Mutating a minibinder against a CHC2 zinc finger protein

The target was a CHC2 zinc finger domain-containing protein from Psychrobacter.

Target sequence: MADLIMDYLKKNKQRQASTHQGRLDKSRLPEPRNFYSAYGFTLKGSSGWQMVKCPFHDDAHASMGINRSHGGFKCHACGVSGDLIGFYMQYHQADFKSACNALNINKG

Starting binder sequence: SFMKELIRLAKKNVDSPPQFQYIMYKIGGDYMGDLYDLARKAFAKENGVKPEDLTNDQRIELAKIIVSTMEKFEQ

Modelled complex:
Amino acid sequence: MADLIMDYLKKNKQRQASTHQGRLDKSRLPEPRNFYSAYGFTLKGSSGWQMVKCPFHDDAHASMGINRSHGGFKCHACGVSGDLIGFYMQYHQADFKSACNALNINKG
Amino acid sequence: SFMKELIRLAKKNVDSPPQFQYIMYKIGGDYMGDLYDLARKAFAKENGVKPEDLTNDQRIELAKIIVSTMEKFEQ
């Protein structure tokens, strides 16, 4: 197992300089308001951060910020953070490919 | 460095498999995302299960193996 990983790292080292844009078309992601409404969050307005109760830990108070513009999130109590893909993965306990398929953001 | 920052963040998240995979793909791009996919398939085969059937504890073990190997690669 570790030998397989080490071999990959050595043989593909040149890819460290490659772009992070990958195989995804993020322009197909839903608007943050529409995305988060499916999880019971009502975003008010179109810019800035809104604090909500974090769904990823037992949150007595609004500990998670959601950015209304780009849809990123960060919980200041439990530390989970990400973009819409990351939120989907954490909420549904889904792997990355499943999240991309569900969000319909694969280029091909 | 890129790998040192990735190792730092990934190590903090080995106990949360979805967050760990997100970090690998988001920060490491296709280089680390493809590594994660390769490692996950190989680990599942070693354990006689499909990749989607890995338990949470197995996914945590996989994450720890990846981080420890990345640390060795950087040394």

All structures and outcomes were computed rather than measured, so each verdict on binding was a prediction drawn from a modelled interface.

The mutation p.Tyr22Met, in binder helix 2, was predicted to be harmful relative to the starting template. Tyrosine had lain against target Gly82, Asp83, Gly86 and Met89 and hydrogen-bonded to the Asp83 backbone. Methionine reached only the glycines and the binder shifted, suggesting that the ring and hydroxyl helped seat this helix.

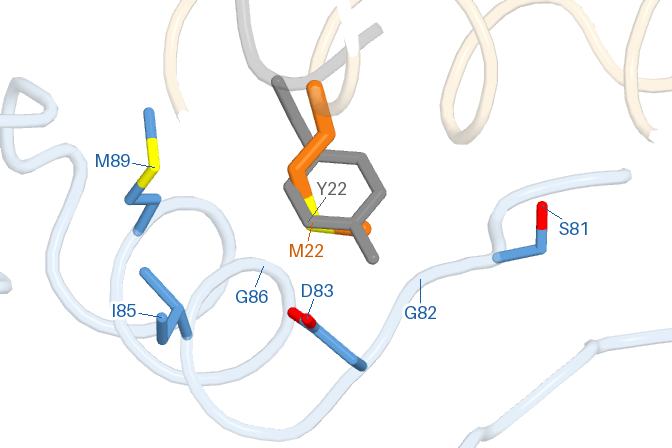
Binder p.Tyr22Met, with the old side chain gray, the new one orange, and target residues including Gly82, Asp83 and Met89 blue. Throughout, dashed lines are the polar contacts of just the one model drawn; some don't hold up in repeat predictions, and the text doesn't count them.

Together, p.Gly28Ala in helix 2 and p.Leu35Met in helix 3 were expected to hurt badly. Gly28 had made no lasting target contact, whereas Leu35 had nestled against target Ile5, Tyr8 and Leu9. No reliable complex emerged, and neither mutation could be blamed alone.

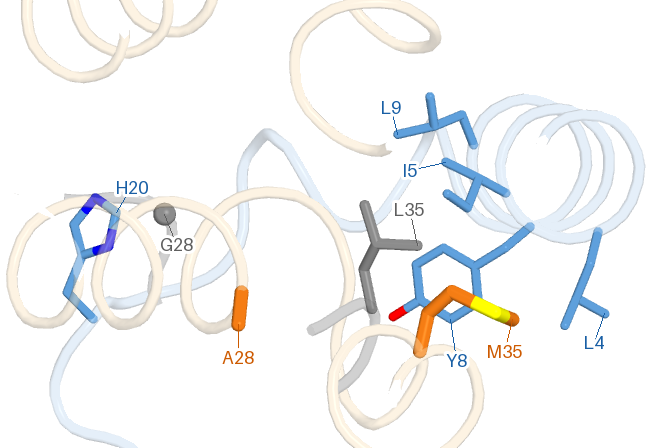
Binder p.Gly28Ala and p.Leu35Met, overlaid on the template pose, with target Ile5, Tyr8, Leu9 and His20.

In helix 2, p.Tyr25Ala was predicted to be harmful. Alanine still touched target Phe96, as tyrosine had, but presumably covered less of that aromatic ring. The salt bridge from binder Lys26 to target Asp83 also disappeared.

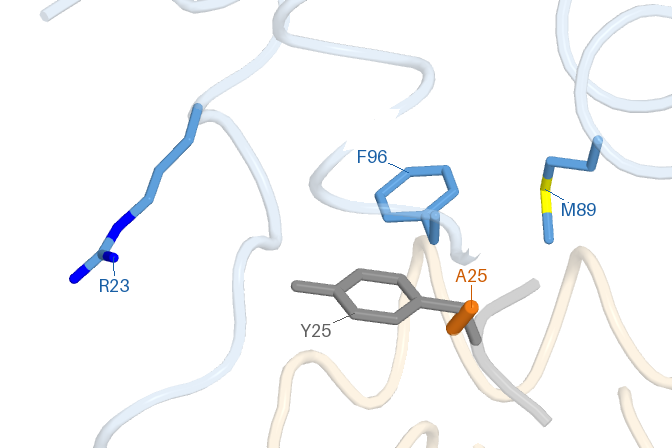
Binder p.Tyr25Ala with target Arg23, Met89 and Phe96.

A helix 3 variant pairing p.Tyr31Phe with p.Ala39Phe was expected to hurt. Position 31 kept most of its packing but lost target Gln16 and its hydrogen bonds to target Tyr8 and Leu9. Phe39 reached beyond target Ile5 to Met1, Leu4 and Tyr8, so broader hydrophobic contact did not guarantee a better design.

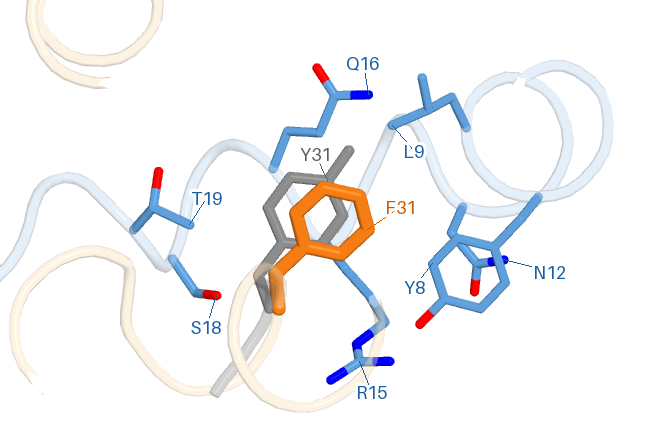
Binder p.Tyr31Phe, shown in the variant's pose, with target Tyr8, Leu9, Asn12 and Arg15.

Combining p.Lys26Tyr in helix 2 with p.Leu35Val in helix 3 was predicted to be very harmful. The pair removed the charge that met target Asp83 and shortened the side chain facing target Ile5, Tyr8 and Leu9. Either change might explain why the binder could not be placed reliably.

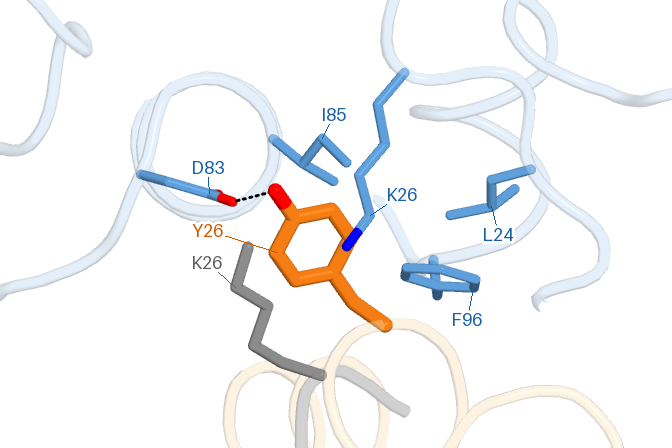
Binder p.Lys26Tyr with target Lys26, Asp83, Ile85 and Phe96.

The single mutation p.Lys26His was expected to hurt. Binder Lys26 had formed a salt bridge with target Asp83, despite lying near the target's own Lys26. Histidine, shorter and mostly neutral, held no steady contact, and the binder moved. The attraction had apparently outweighed the nearby repulsion.

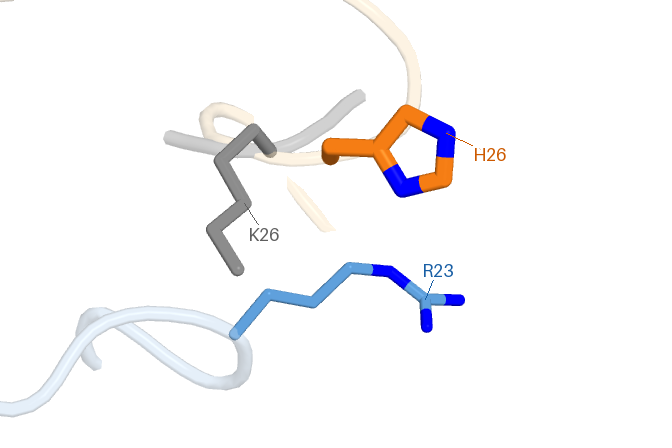
Binder p.Lys26His, shown in the variant's pose, with target Arg23.

In helix 3, p.Asp34Ile was predicted to be severely harmful. Aspartate had rested on target Tyr8 and formed salt bridges with target Arg15 and Arg23. Isoleucine offered those arginines no countercharge, a plausible reason why no dependable binding arrangement appeared.

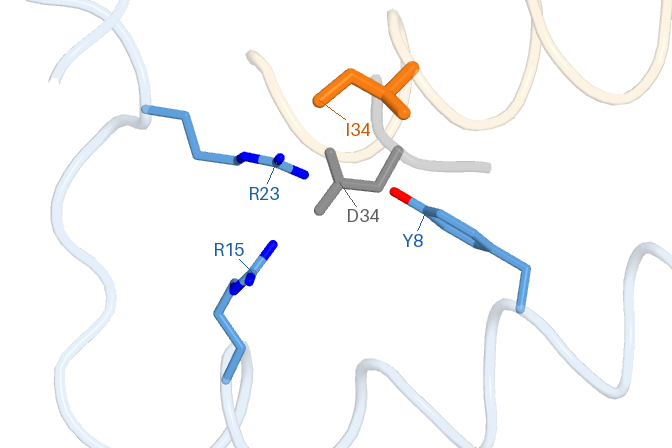
Binder p.Asp34Ile with target Tyr8, Arg15 and Arg23.

One residue along, p.Leu35Gln was expected to hurt greatly. A polar amide replaced the leucine lying on target Ile5, Tyr8 and Leu9, and the binder's placement became uncertain. Burying an amide without hydrogen-bond partners is costly, which probably made glutamine a poor fit for this hydrophobic patch.

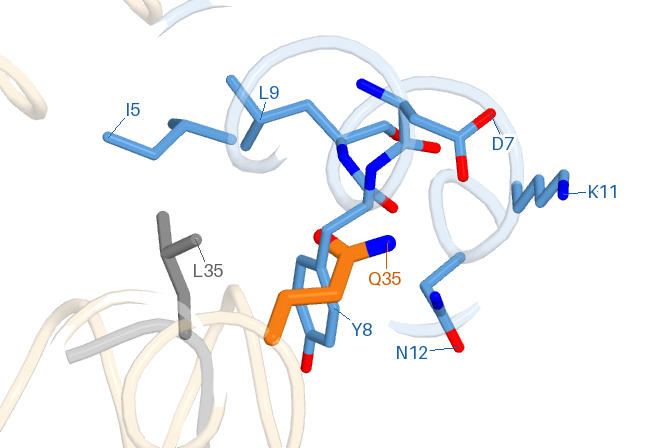
Binder p.Leu35Gln, overlaid on the template pose, with target Ile5, Tyr8 and Leu9.

The helix 2 mutation p.Gln21Glu was predicted to be helpful, and this variant became the template. Glutamine had contacted target Met89, Asp95 and Phe96 and bonded to the Phe96 backbone. Glutamate only grazed them, so its own contacts did not explain the gain. Changes elsewhere may have contributed: binder Gln19 gained a hydrogen bond to target Gln90, and binder Lys26 reached target Gln21 and Ile85, although binder Tyr31 and Leu35 left target Leu9.

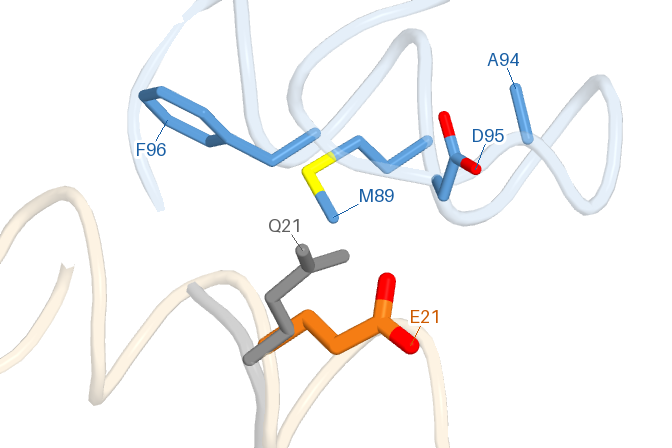
Binder p.Gln21Glu with target Met89, Asp95 and Phe96.

Also in helix 2, p.Gln19Ile was expected to hurt substantially. Glutamine had hydrogen-bonded to target Gln90 and the backbone of target Ser81. Isolecine's hydrocarbon side chain could make neither bond and found no lasting contact, so a polar anchor seemed to have been lost.

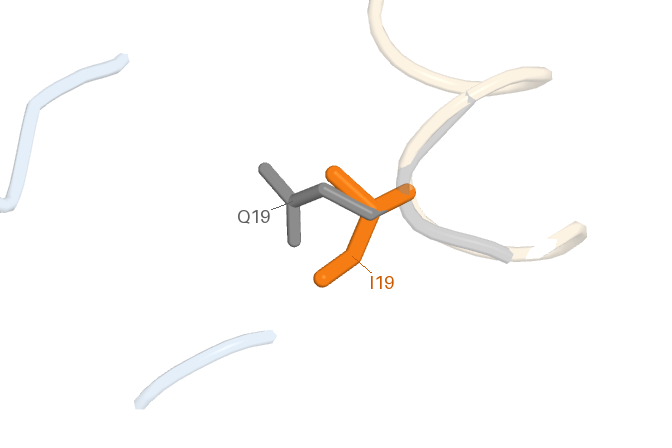
Binder p.Gln19Ile, shown in the variant's pose, with no target residue near enough to draw.

The loop mutation p.Thr55Ser was predicted to be harmless, but it offered no clear advantage and was not kept. Neither residue engaged the target steadily, consistent with a conservative change outside the interface.

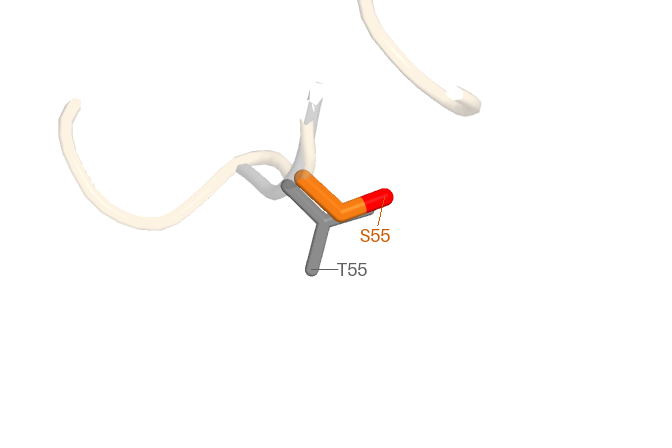
Binder p.Thr55Ser, with no target residue near enough to draw.

In helix 4, p.Phe73Tyr was expected to help, and it joined Glu21 in the template. The ring stayed against target Met6, Leu9 and Lys10, giving up Lys13, while tyrosine added a hydrogen bond to the Leu9 backbone. Binder Leu35 also regained target Leu9. The benefit plausibly came from adding a hydroxyl while preserving most of the packing.

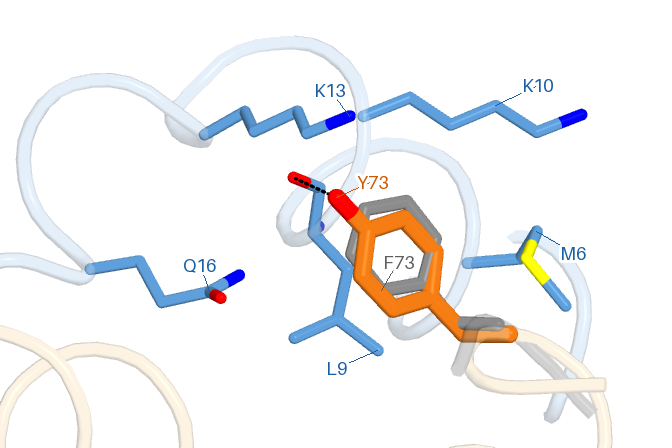
Binder p.Phe73Tyr with target Met6, Leu9, Lys10 and Lys13.

A variant carrying p.Gln19Met in helix 2 and p.Ala39Glu in helix 3 was predicted to be very harmful. It removed the amide that bonded to target Ser81 and Gln90 and put a charge where alanine had touched hydrophobic target Ile5. No trustworthy complex resulted, and the two effects could not be separated.

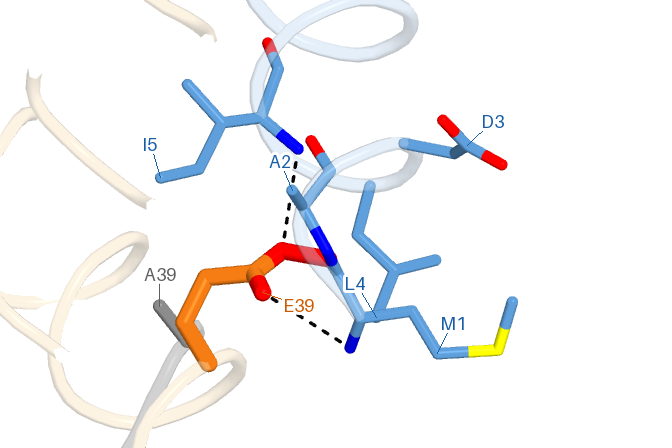
Binder p.Ala39Glu with target Met1, Leu4 and Ile5.

The helix 3 mutation p.Tyr31Gly was expected to hurt severely. The backbone hydrogen bond to target Tyr8 survived, but packing against target Tyr8, Asn12, Arg15 and Gln16 vanished. The backbone bond alone seemed insufficient, and glycine may also have loosened the helix.

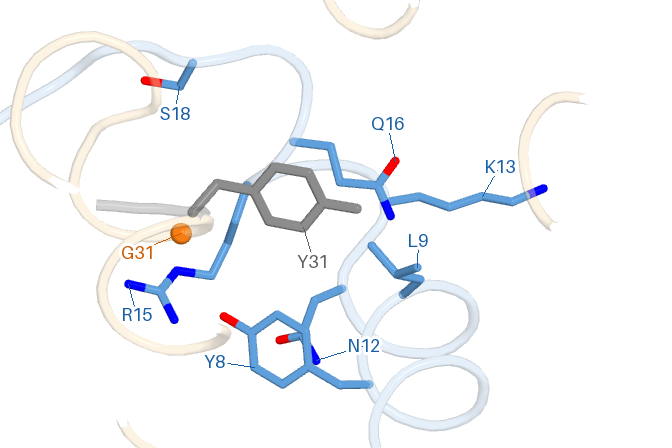
Binder p.Tyr31Gly with target Tyr8, Asn12, Arg15 and Gln16.

At the same position, p.Tyr31Val was predicted to be harmless, and the template stayed as it was. Valine lost target Asn12 but kept the backbone bond and the packing against target Tyr8, Arg15 and Gln16. Set beside glycine, this suggested that the site needed some side-chain bulk but no aromatic ring.

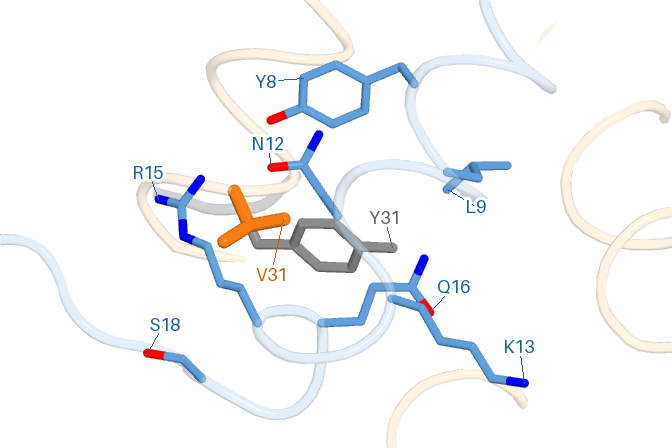
Binder p.Tyr31Val with target Tyr8, Asn12, Arg15 and Gln16.

Introduced together, p.Tyr25Glu in helix 2 and p.Tyr31His in helix 3 were expected to hurt greatly. A carboxylate replaced the ring lying on target Phe96, while a smaller polar ring replaced the one against target Tyr8, Asn12, Arg15 and Gln16. The binder had no convincing placement, and each mutation's share remained unknown.

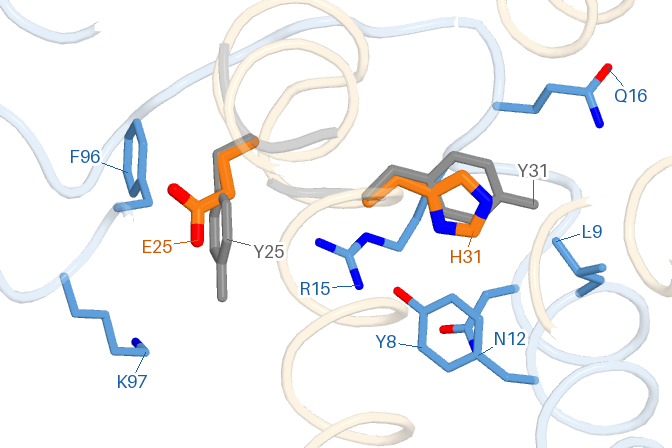
Binder p.Tyr25Glu and p.Tyr31His, overlaid on the template pose, with target Tyr8, Arg15 and Phe96.

On its own, p.Tyr25Ser was predicted to be highly harmful. Tyrosine had covered target Phe96 and bonded through its backbone to target Gln21, whereas serine yielded no reliable complex. Like the alanine variant, this pointed to a need for a large nonpolar surface against Phe96.

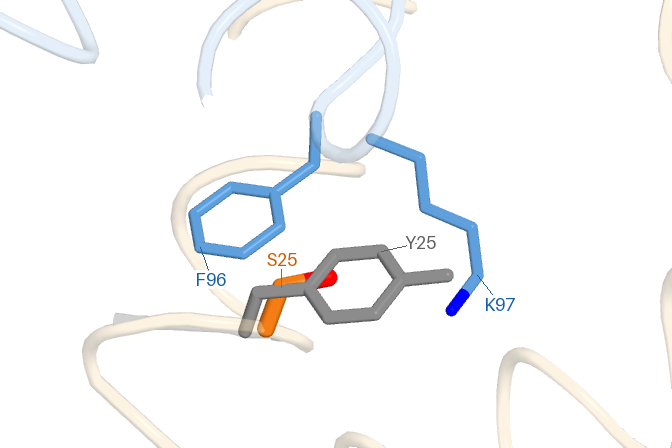
Binder p.Tyr25Ser, overlaid on the template pose, with target Phe96 and Lys97.

The helix 2 mutation p.Gln19Asn was expected to hurt badly. Asparagine retained the amide but was one methylene shorter, and the hydrogen bonds to target Ser81 and Gln90 disappeared. Binder Tyr22 also lost its bond to the target Asp83 backbone. Reach therefore seemed to matter as well as polarity.

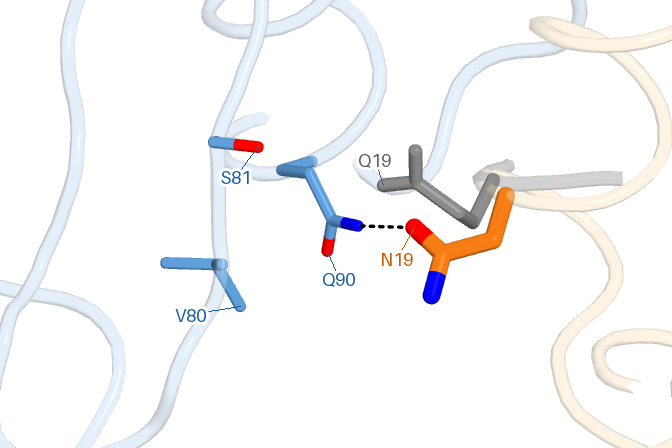
Binder p.Gln19Asn with target Val80, Ser81 and Gln90.

Pairing p.Pro18Ile in helix 2 with p.Tyr31Val in helix 3 was predicted to be helpful, and both entered the template. Isoleucine kept proline's contacts with target Met89 and Gln90 and added Gln93, while valine again held target Tyr8, Arg15 and Gln16. Because valine alone had made little difference on the same template, the gain probably came from isoleucine, by itself or in concert with valine.

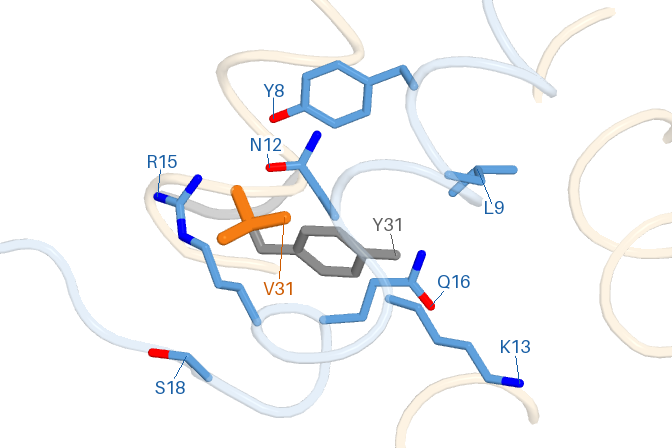
Binder p.Tyr31Val with target Tyr8, Leu9, Arg15 and Gln16.

The best design carried p.Pro18Ile, p.Gln21Glu, p.Tyr31Val and p.Phe73Tyr. Its interface was modelled with confidence, and it was predicted to bind far better than the starting design.

Final binder sequence: SFMKELIRLAKKNVDSPIQFEYIMYKIGGDVMGDLYDLARKAFAKENGVKPEDLTNDQRIELAKIIVSTMEKYEQ

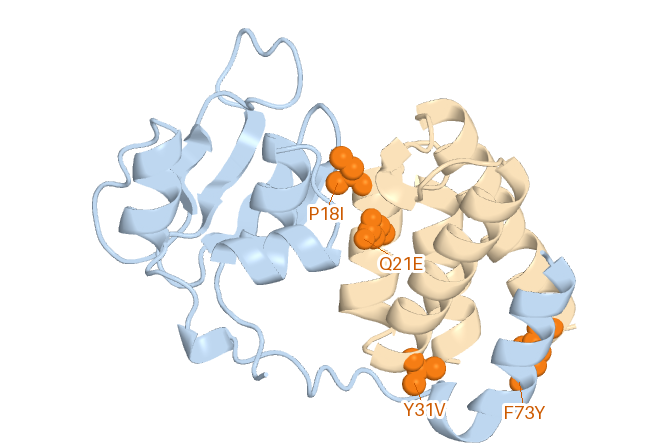
The whole final complex, with the target pale blue, the binder pale orange, and side chains that differ from the start as orange spheres.

Along binder helix 2, the predictions favored a full-length glutamine at 19 for target Ser81 and Gln90, tyrosine at 22 over target Gly82, Asp83, Gly86 and Met89, a large ring at 25 against target Phe96, and lysine at 26 opposite target Asp83. They also favored isoleucine at 18, tested only alongside Val31, and glutamate at 21, for unclear reasons given that it ended up near the like-charged target Asp95.

In binder helices 3 and 4, they favored valine or tyrosine at 31 against target Tyr8, Arg15 and Gln16, an acid at 34 for target Arg23, and leucine at 35 on target Ile5, Tyr8 and Leu9. Tyrosine was preferred at 73, beside target Met6, Leu9 and Lys10, although its bond to the Leu9 backbone was absent from the final model.

The predictions argued against shortening or removing the amide at binder position 19, stripping the rings from 22 or 25, neutralizing 26 or 34, placing glycine at 31, or making 35 polar. Alanine remained the cautious choice at 39, where larger residues had been tried only alongside other mutations.